Scientist: The target is a YHS domain-containing protein from Pseudomonadota, possibly just one domain of it.

Target sequence: MSADRNIEATFCFADIAGYTALTDTHGELAAADLVDEFVELIGKSVGSRGHLQSLTGDCAFLIFSDPLVAIDALSALYRLVADRQNFPVIRAGLHHGSSLYRGNSHFGSAVNIAARIAAQAIGGQILCSKQIADMIVQAGLADIAVKHQGAVLLKNLPQPIDLYELVLSGSSRQYAIDPVCKMQVDTQRAAGDLHFNDRTYWFCSLACVERFAKQPSSYIQV

The starting design is a 65-residue minibinder: SNLSLLDRVRRAVDRLRRRVLAGEPDFVPPPITIAFFDDDGLLGHLIIHAARDDNGNVRFQLYVQ

Modelled complex:
């Protein structure tokens, strides 16, 4: 009882968007190499500001003392990812709350909420709960915009939770995501683009163009 | 059916690139249209346009219809 303690923290889950599809298109060795690179980039961006608690496949569980520290570290991580050639886009979810700390493990709804928020993110997004969004707005951070995404009923929660997107200044506007392999493509240096249903898509290769053309609905985000 | 869609796209891109590079800087060749099929018939068309950009590089615009 007294050995257990509640720890208030900012919980983050971050993963490589489309990891399964990338494994299928580029092979298991390349996918494992990307996870190794992901861990390296986490180390460079997070440093001593937080803790990589665990890695399950490509999904990193990160813990920070507070939301502003977490956002600063994630901004650095997203910048490093955006600058890395041939590295896929990542996604993340954040939640601030209490957990029961026992046996070097964290238990409780706050950890589960963070994981479920991350699962709602599309590639390139950072999603968070209202408390974190409010703190970002109140801090007046000029390089981060906060966009309300709406309320979502998460698994095993009795009430919907409002989700917010954190949009980093200078993020990927000059890059597009190949809808097939999820790699970032420099739209200004790309050899070509593809038009379908009044939308434009960029691809890393003609093989991805072929896959998209045969079944566009398989690759279009909802 | 004998050539894959990918092989036909590669051939079209190569052909268009050669035409653009052989022409005057402002020449725009006619586009190439590739019909593709599944087991039930015509699935769609891929229309490939090519031209030089402001830096002289050959660029492609593709349309799926």
């Amino acid at each position: 009882m007294s050995a257990d303690r509640n720890i208030e923290a900012t919980f983050c889950f971050a993963d490589i968007a489309g990891y399964t599809a990338l494994t299928d298109t580029h092979g298991e060795l390349a996918a494992a190499d990307l996870v190794d690179e992901f861990v390296e980039l986490i180390g460079k961006s997070v440093g001593s500001r937080g803790h990589l608690q665990s890695l399950t496949g490509d999904c990193a569980f990160l813990i920070f003392s507070d939301p502003l520290v977490a956002i600063d570290a994630l901004s650095a991580l997203y910048r490093l990812v955006a600058d890395r050639q041939n590295f896929p886009v990542i996604r993340a979810g954040l939640h601030h709350g209490s957990s029961l700390y026992r046996g070097n493990s964290h238990f409780g709804s706050a950890v589960n909420i963070a994981a479920r928020i991350a699962a709602q993110a599309i590639g390139g997004q950072i999603l968070c709960s209202k408390q974190i969004a409010d703190m970002i707005v109140q801090a007046g951070l000029a390089d981060i915009a906060v966009k309300h995404q709406g309320a979502v009923l998460l698994k095993n929660l009795p009430q919907p939770i409002d989700l917010y997107e954190l949009v980093l200044s200078g993020s990927s506007r000059q890059y597009a995501i190949d809808p097939v392999c999820k790699m970032q493509v420099d739209t200004q240096r790309a050899a070509g683009d593809l038009h379908f249903n009044d939308r434009t898509y960029w691809f890393c290769s003609l093989a991805c163009v072929e896959r998209f053309a045969k079944q566009p609905s398989s690759y279009i985000q909802v | 059916s004998n050539l894959s869609l990918l092989d036909r796209v590669r051939r079209a891109v190569d052909r268009l690139r050669r035409r653009v590079l052989a022409g005057e800087p402002d020449f725009v060749p006619p586009p190439i249209t590739i019909a593709f099929f599944d087991d039930d018939g015509l699935l769609g068309h891929l229309i490939i346009h090519a031209a030089r950009d402001d830096n002289g590089n050959v660029r492609f615009q593709l349309y799926v219809q």

How does it sit?

Colleague: Every structure and outcome here is a computed prediction, not a measurement. The binder's third strand pairs with a target strand: binder Phe60, Leu62 and Val64 make backbone hydrogen bonds along target Ala191, Asp193 and His195. From the binder's first helix, Leu5, Leu6 and Val9 lie against the helical stretch from target Leu206 to Lys214.

Scientist: Binder Arg59, on the third strand, hydrogen bonds to the backbone of target Gln188 and Ala190. What does R59Q do?

Colleague: Predicted affinity decreases sharply, and the variant has no reliable pose. Glutamine is shorter and uncharged, so it probably cannot hold that loop's carbonyls as arginine does.

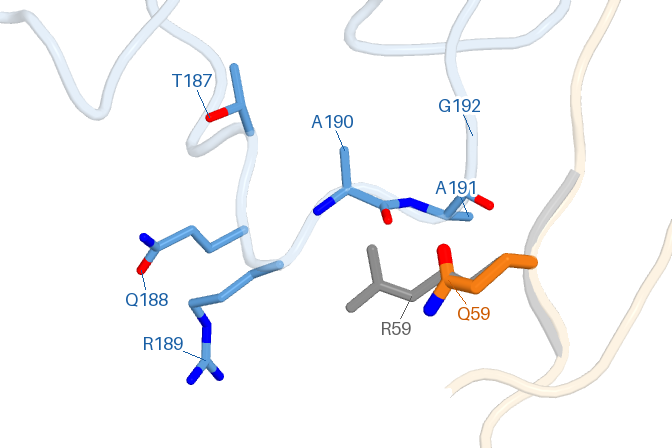
R59Q beside target Gln188, Arg189 and Ala190, with the old side chain gray, the new one orange and target residues blue. Here and below, any dashes link polar atoms that lie close in one sampled model; the text goes by what most predictions agree on, which may be fewer bonds.

Scientist: What about V13D/F36S/L62V? In the binder, helix residue Val13 grazes target Leu206, first-strand Phe36 rests on target Ala213, and Leu62 meets target Leu194.

Colleague: It ranks lower than the start, and its placement is uncertain. Each substitution removes nonpolar surface facing a nonpolar target residue, a plausible cost, but their effects cannot be separated.

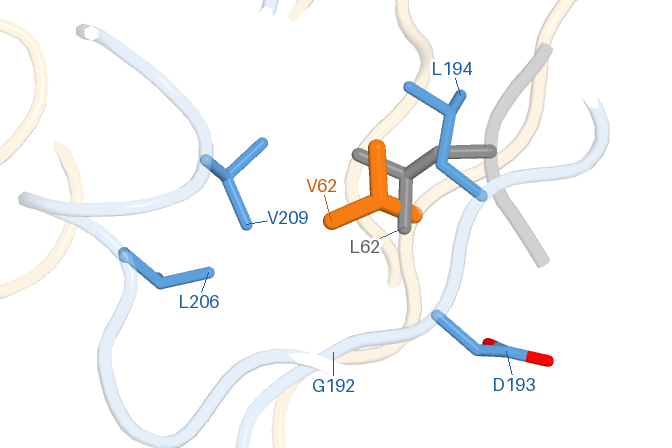
L62V with target Leu194, Leu206 and Val209.

Scientist: Binder Phe60 bonds through its backbone to target Ala191 and Asp193. How does F60A fare?

Colleague: It is expected to be a much weaker binder, with no dependable pose. Alanine has the same backbone groups, so the ring itself seems to matter, perhaps by supporting the strand or covering the neighboring target surface.

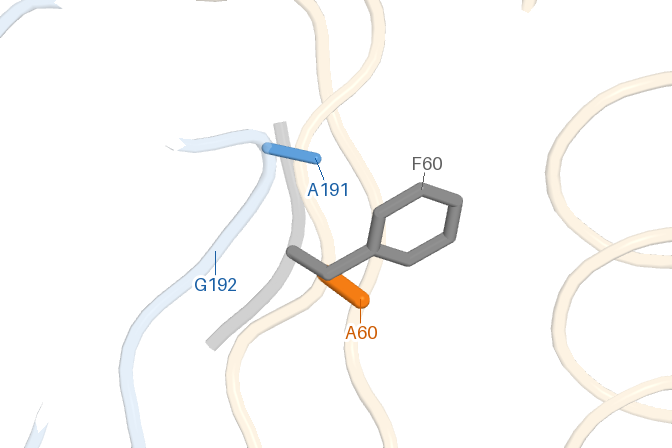
F60A beside target Ala191 and Gly192.

Scientist: And L43D/Y63T? Binder Leu43, on the second strand, touches target Lys214, and binder Tyr63 lies against target His195.

Colleague: Computed binding goes down, and no clear arrangement emerges. Aspartate could in principle pair with the lysine, but losing leucine's packing, tyrosine's ring or both may count for more.

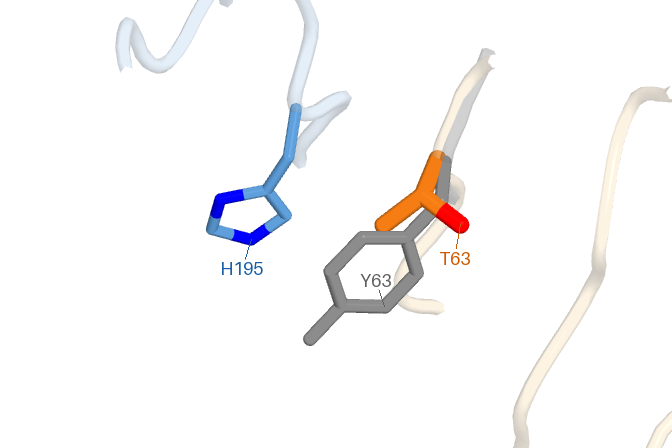
Y63T next to target His195.

Scientist: Binder Gln61 only brushes target Asp193 and His195, while binder Val64 nestles among target Leu194, Phe196 and Ala213. What happens with Q61F/V64Q?

Colleague: That variant ranks far lower and cannot be placed reliably. A polar amide in valine's nonpolar pocket is a likely cause, though the new phenylalanine may contribute.

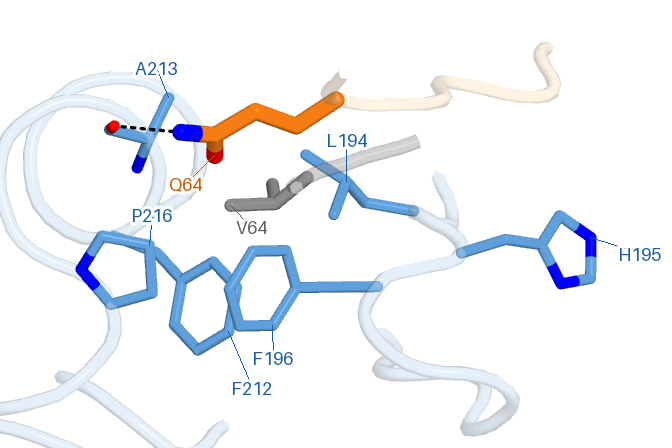
V64Q among target Leu194, Phe196 and Ala213.

Scientist: Y63H alone changes the binder ring that meets target His195. What is the result?

Colleague: It is computed to be strongly unfavorable, leaving the pose unresolved. Histidine is smaller and more polar, which suggests that this position benefits from tyrosine's broad ring. The threonine variant is consistent with that.

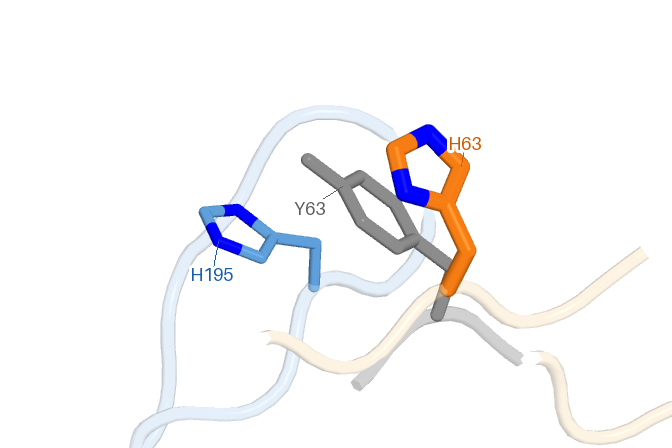
Y63H next to target His195.

Scientist: L43M/Q61M/V64E alters the binder's contact with target Lys214, its light touch on Asp193 and His195, and its fit beside Phe196. How does it compare?

Colleague: There is a large decrease in predicted affinity, so the start remains the working design. Without a trustworthy pose, I can only infer that burying glutamate's charge is costly. The methionines are not tested separately.

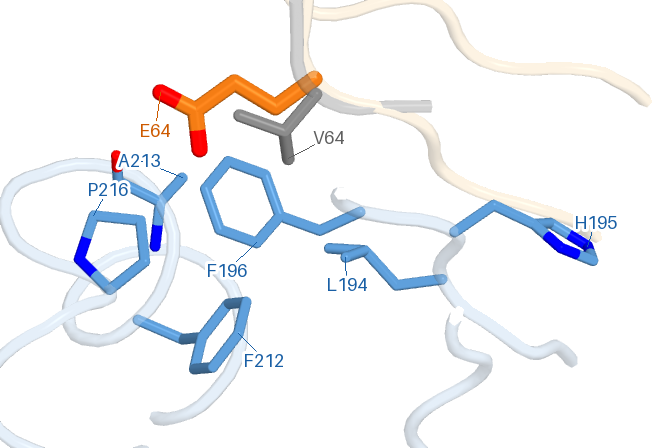
V64E among target Leu194, Phe196 and Ala213.

Scientist: What does Q61K do, where the binder's glutamine skims target Asp193 and His195?

Colleague: It ranks higher and becomes the working design. Lys61 still hardly reaches those residues, but binder Val13 now settles against target Leu206, and binder Phe60 against target Ala191. Attraction to the aspartate may help, though the local contacts do not explain the gain.

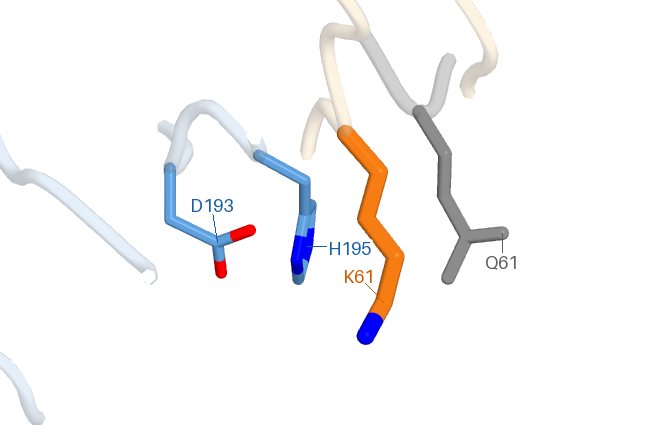
Q61K near target Asp193 and His195.

Scientist: From there, take V58I/K61F. Binder Val58, also on the third strand, grazes target Ala191, and Lys61 has that same marginal contact.

Colleague: Computed binding goes down steeply, with no settled pose. Both variants carrying Phe61 fare badly, hinting that a bulky nonpolar ring is unsuitable beside target Asp193, but neither isolates it.

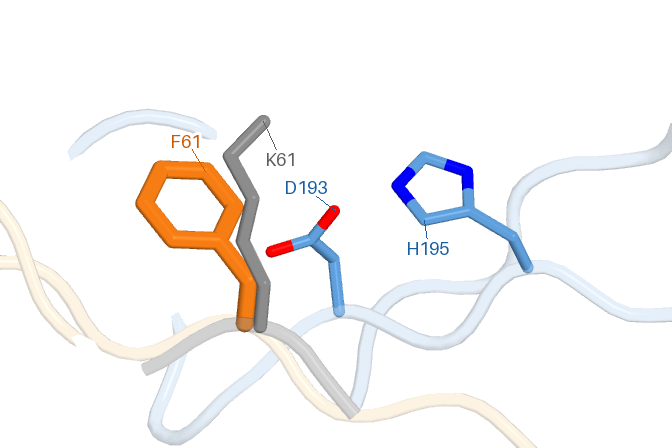
K61F near target Asp193 and His195.

Scientist: What about L62F/V64L? Both binder side chains touch target Leu194, and Val64 also meets target Phe196 and Ala213.

Colleague: Predicted affinity increases, and both substitutions are carried forward. Phe62 keeps target Leu194 and adds Leu206 and Val209. Leu64 gives up target Leu194 but adds Phe212 and Pro216. Both retain their backbone bonds. Binder Lys61 gains a salt bridge to target Asp193, while binder Phe60 loses its packing against Ala191. Together, the larger side chains probably fill the space between the target's strand and helix more completely.

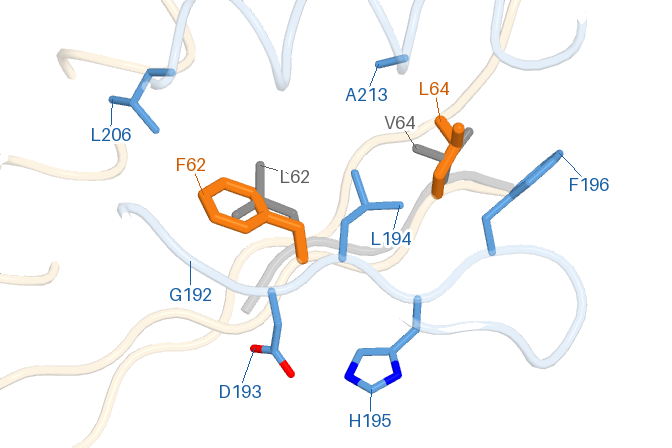
L62F/V64L with target Leu194, Phe196, Leu206 and Ala213.

Scientist: L43Y/F62H replaces that new phenylalanine and the binder leucine lying on target Lys214. Where does it rank?

Colleague: Lower than the working design. His62 keeps the strand pairing and touches target Gly192, Asp193 and Leu194, but no longer Leu206 or Val209. Tyr43 makes no lasting contact, binder Asp38 and Asp39 take over target Lys214, and binder Leu64 loses Pro216. Reduced nonpolar contact with the helix may be responsible, though either substitution could matter.

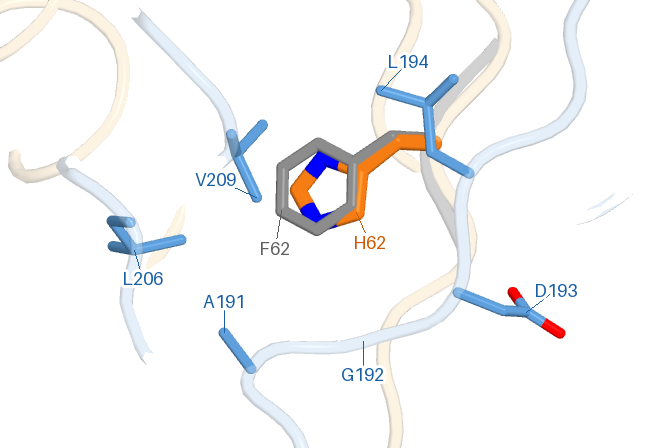
F62H with target Gly192, Asp193, Leu194, Leu206 and Val209.

Scientist: And R10E/R17H/L43M? On the binder helix, Arg10 hardly reaches target Leu206 and Arg17 has no stable contact. Leu43 still meets target Lys214.

Colleague: Predicted affinity is essentially unchanged, and the working design stays. Met43 keeps the lysine contact, while Glu10 and His17 remain peripheral, which may be why these changes are tolerated.

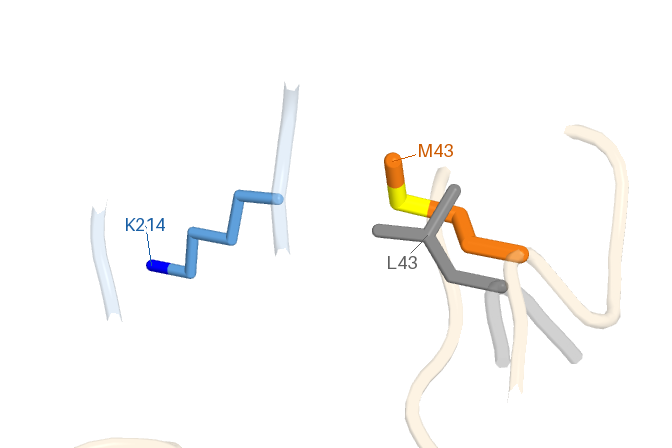
L43M beside target Lys214.

Scientist: Binder Gly44, on the second strand, has no consistent contact with the target. What does G44R do?

Colleague: It is computed to be favorable and joins the working design. Arg44 lies against target Phe196. Target Lys214 trades binder Leu43 for Phe36 and Asp38, and forms a backbone hydrogen bond with binder Asp39. Binder Leu64 loses target Pro216. Arginine's long chain and flat charged tip suit an aromatic neighbor, so that contact may help, as may the rearrangement.

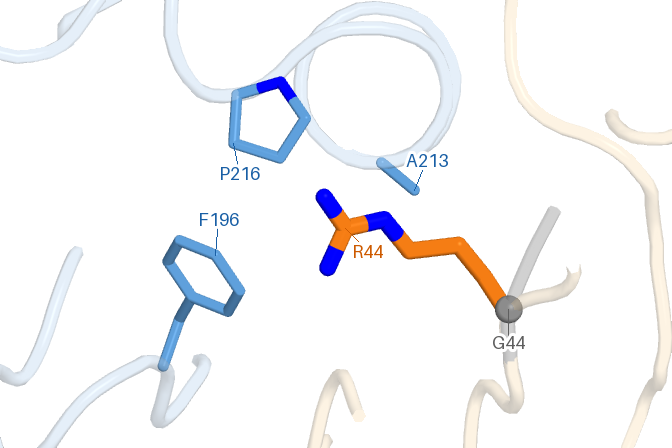
G44R with target Phe196, Ala213 and Pro216.

Scientist: K61Q puts glutamine back where the binder's lysine now forms a salt bridge with target Asp193. What follows?

Colleague: It ranks about the same, and Lys61 is retained. Gln61 only brushes target Asp193 and His195, so the bridge seems to add little here. Lysine's earlier advantage may matter less now that the surrounding interface is more extensive.

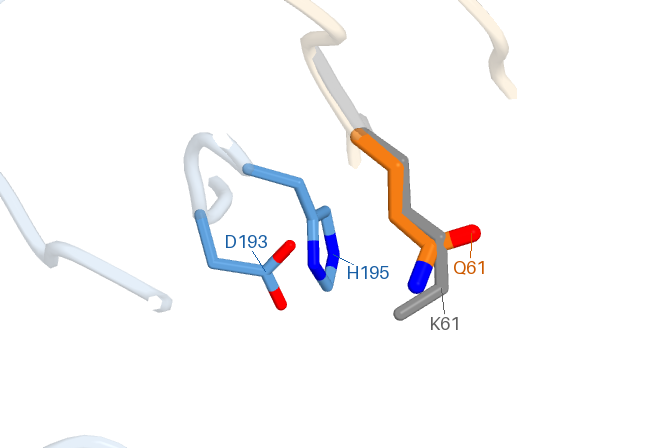
K61Q near target Asp193 and His195.

Scientist: How about V9I/A35P/F60Y? Binder Val9 touches target Leu206, Ala35 on the binder's first strand has no regular target partner, and Phe60 at this stage bonds to the backbone of target Asp193.

Colleague: This variant is expected to be a stronger binder, and all three substitutions are kept. Ile9 reaches target Glu210 as well as Leu206. Tyr60 adds packing and a backbone bond with target Ala191, and binder Arg59 gains a bond to the backbone of target Arg189. Pro35 stays out of contact. A closer fit at helix and loop is a reasonable explanation, but no single substitution can take the credit.

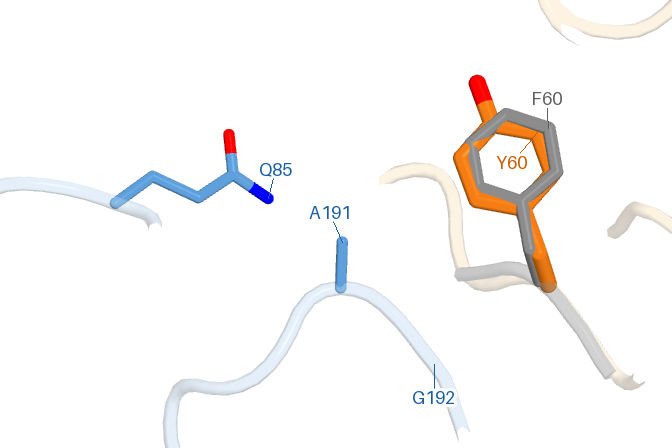
F60Y with target Gln85, Ala191 and Gly192.

Scientist: Binder Arg44 now rests on target Phe196 and Pro216, and binder Leu64 on target Phe196, Phe212 and Ala213. What does R44Y/L64Q give?

Colleague: Computed binding goes down, so neither is adopted. Tyr44 touches target Phe196 but not Pro216. Gln64 gains a hydrogen bond to the backbone of target Ala213 but loses Phe212, and binder Phe62 loses Leu206. The new bond probably does not repay the lost packing. That fits the other variants with polar residues at position 64, although each includes further substitutions.

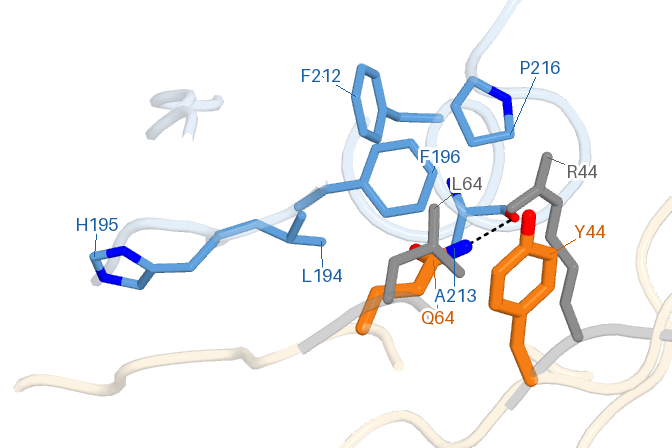
R44Y/L64Q with target Phe196, Phe212, Ala213 and Pro216.

Scientist: Which design is best overall?

Colleague: The one carrying V9I/A35P/G44R/F60Y/Q61K/L62F/V64L. It ranks far higher than the start, and its interface is predicted with confidence.

Final sequence: SNLSLLDRIRRAVDRLRRRVLAGEPDFVPPPITIPFFDDDGLLRHLIIHAARDDNGNVRYKFYLQ

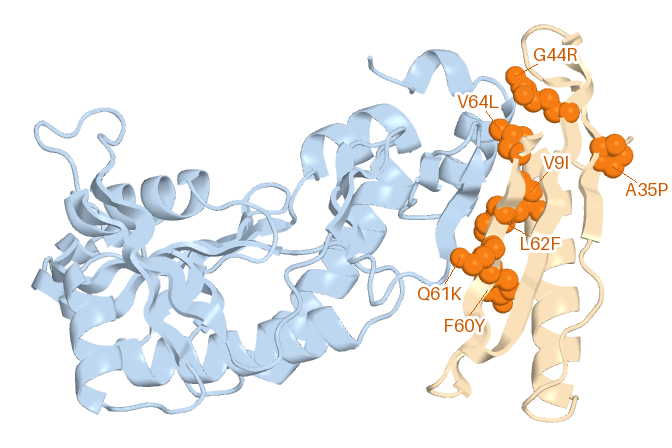
The final complex, with the target pale blue, the binder pale orange and side chains that differ from the start as orange spheres.

Scientist: So what does this target want from a binder?

Colleague: The predictions favor a strand whose positions 60, 62 and 64 pair with the backbone of target Ala191, Asp193 and His195. Single substitutions support arginine at binder 59 for the target loop, an aromatic ring over alanine at 60, tyrosine at 63 against target His195, and arginine at 44 against target Phe196. Phenylalanine at 62 and leucine at 64 are favored as a pair, covering the nonpolar surface between the target's strand and helix.

Around that core, the best model puts nonpolar residues at binder 5, 6, 9, 13 and 36 along the target helix, with Asp38 and Asp39 at target Lys214. Lysine at 61 helps in the starting context, but glutamine does about as well later. The predictions argue against shortening binder Arg59, removing the ring at 60 or shrinking Tyr63. More tentatively, because the evidence comes from combined substitutions, they disfavor phenylalanine at 61, small or polar residues at 62, and polar or charged residues at 64.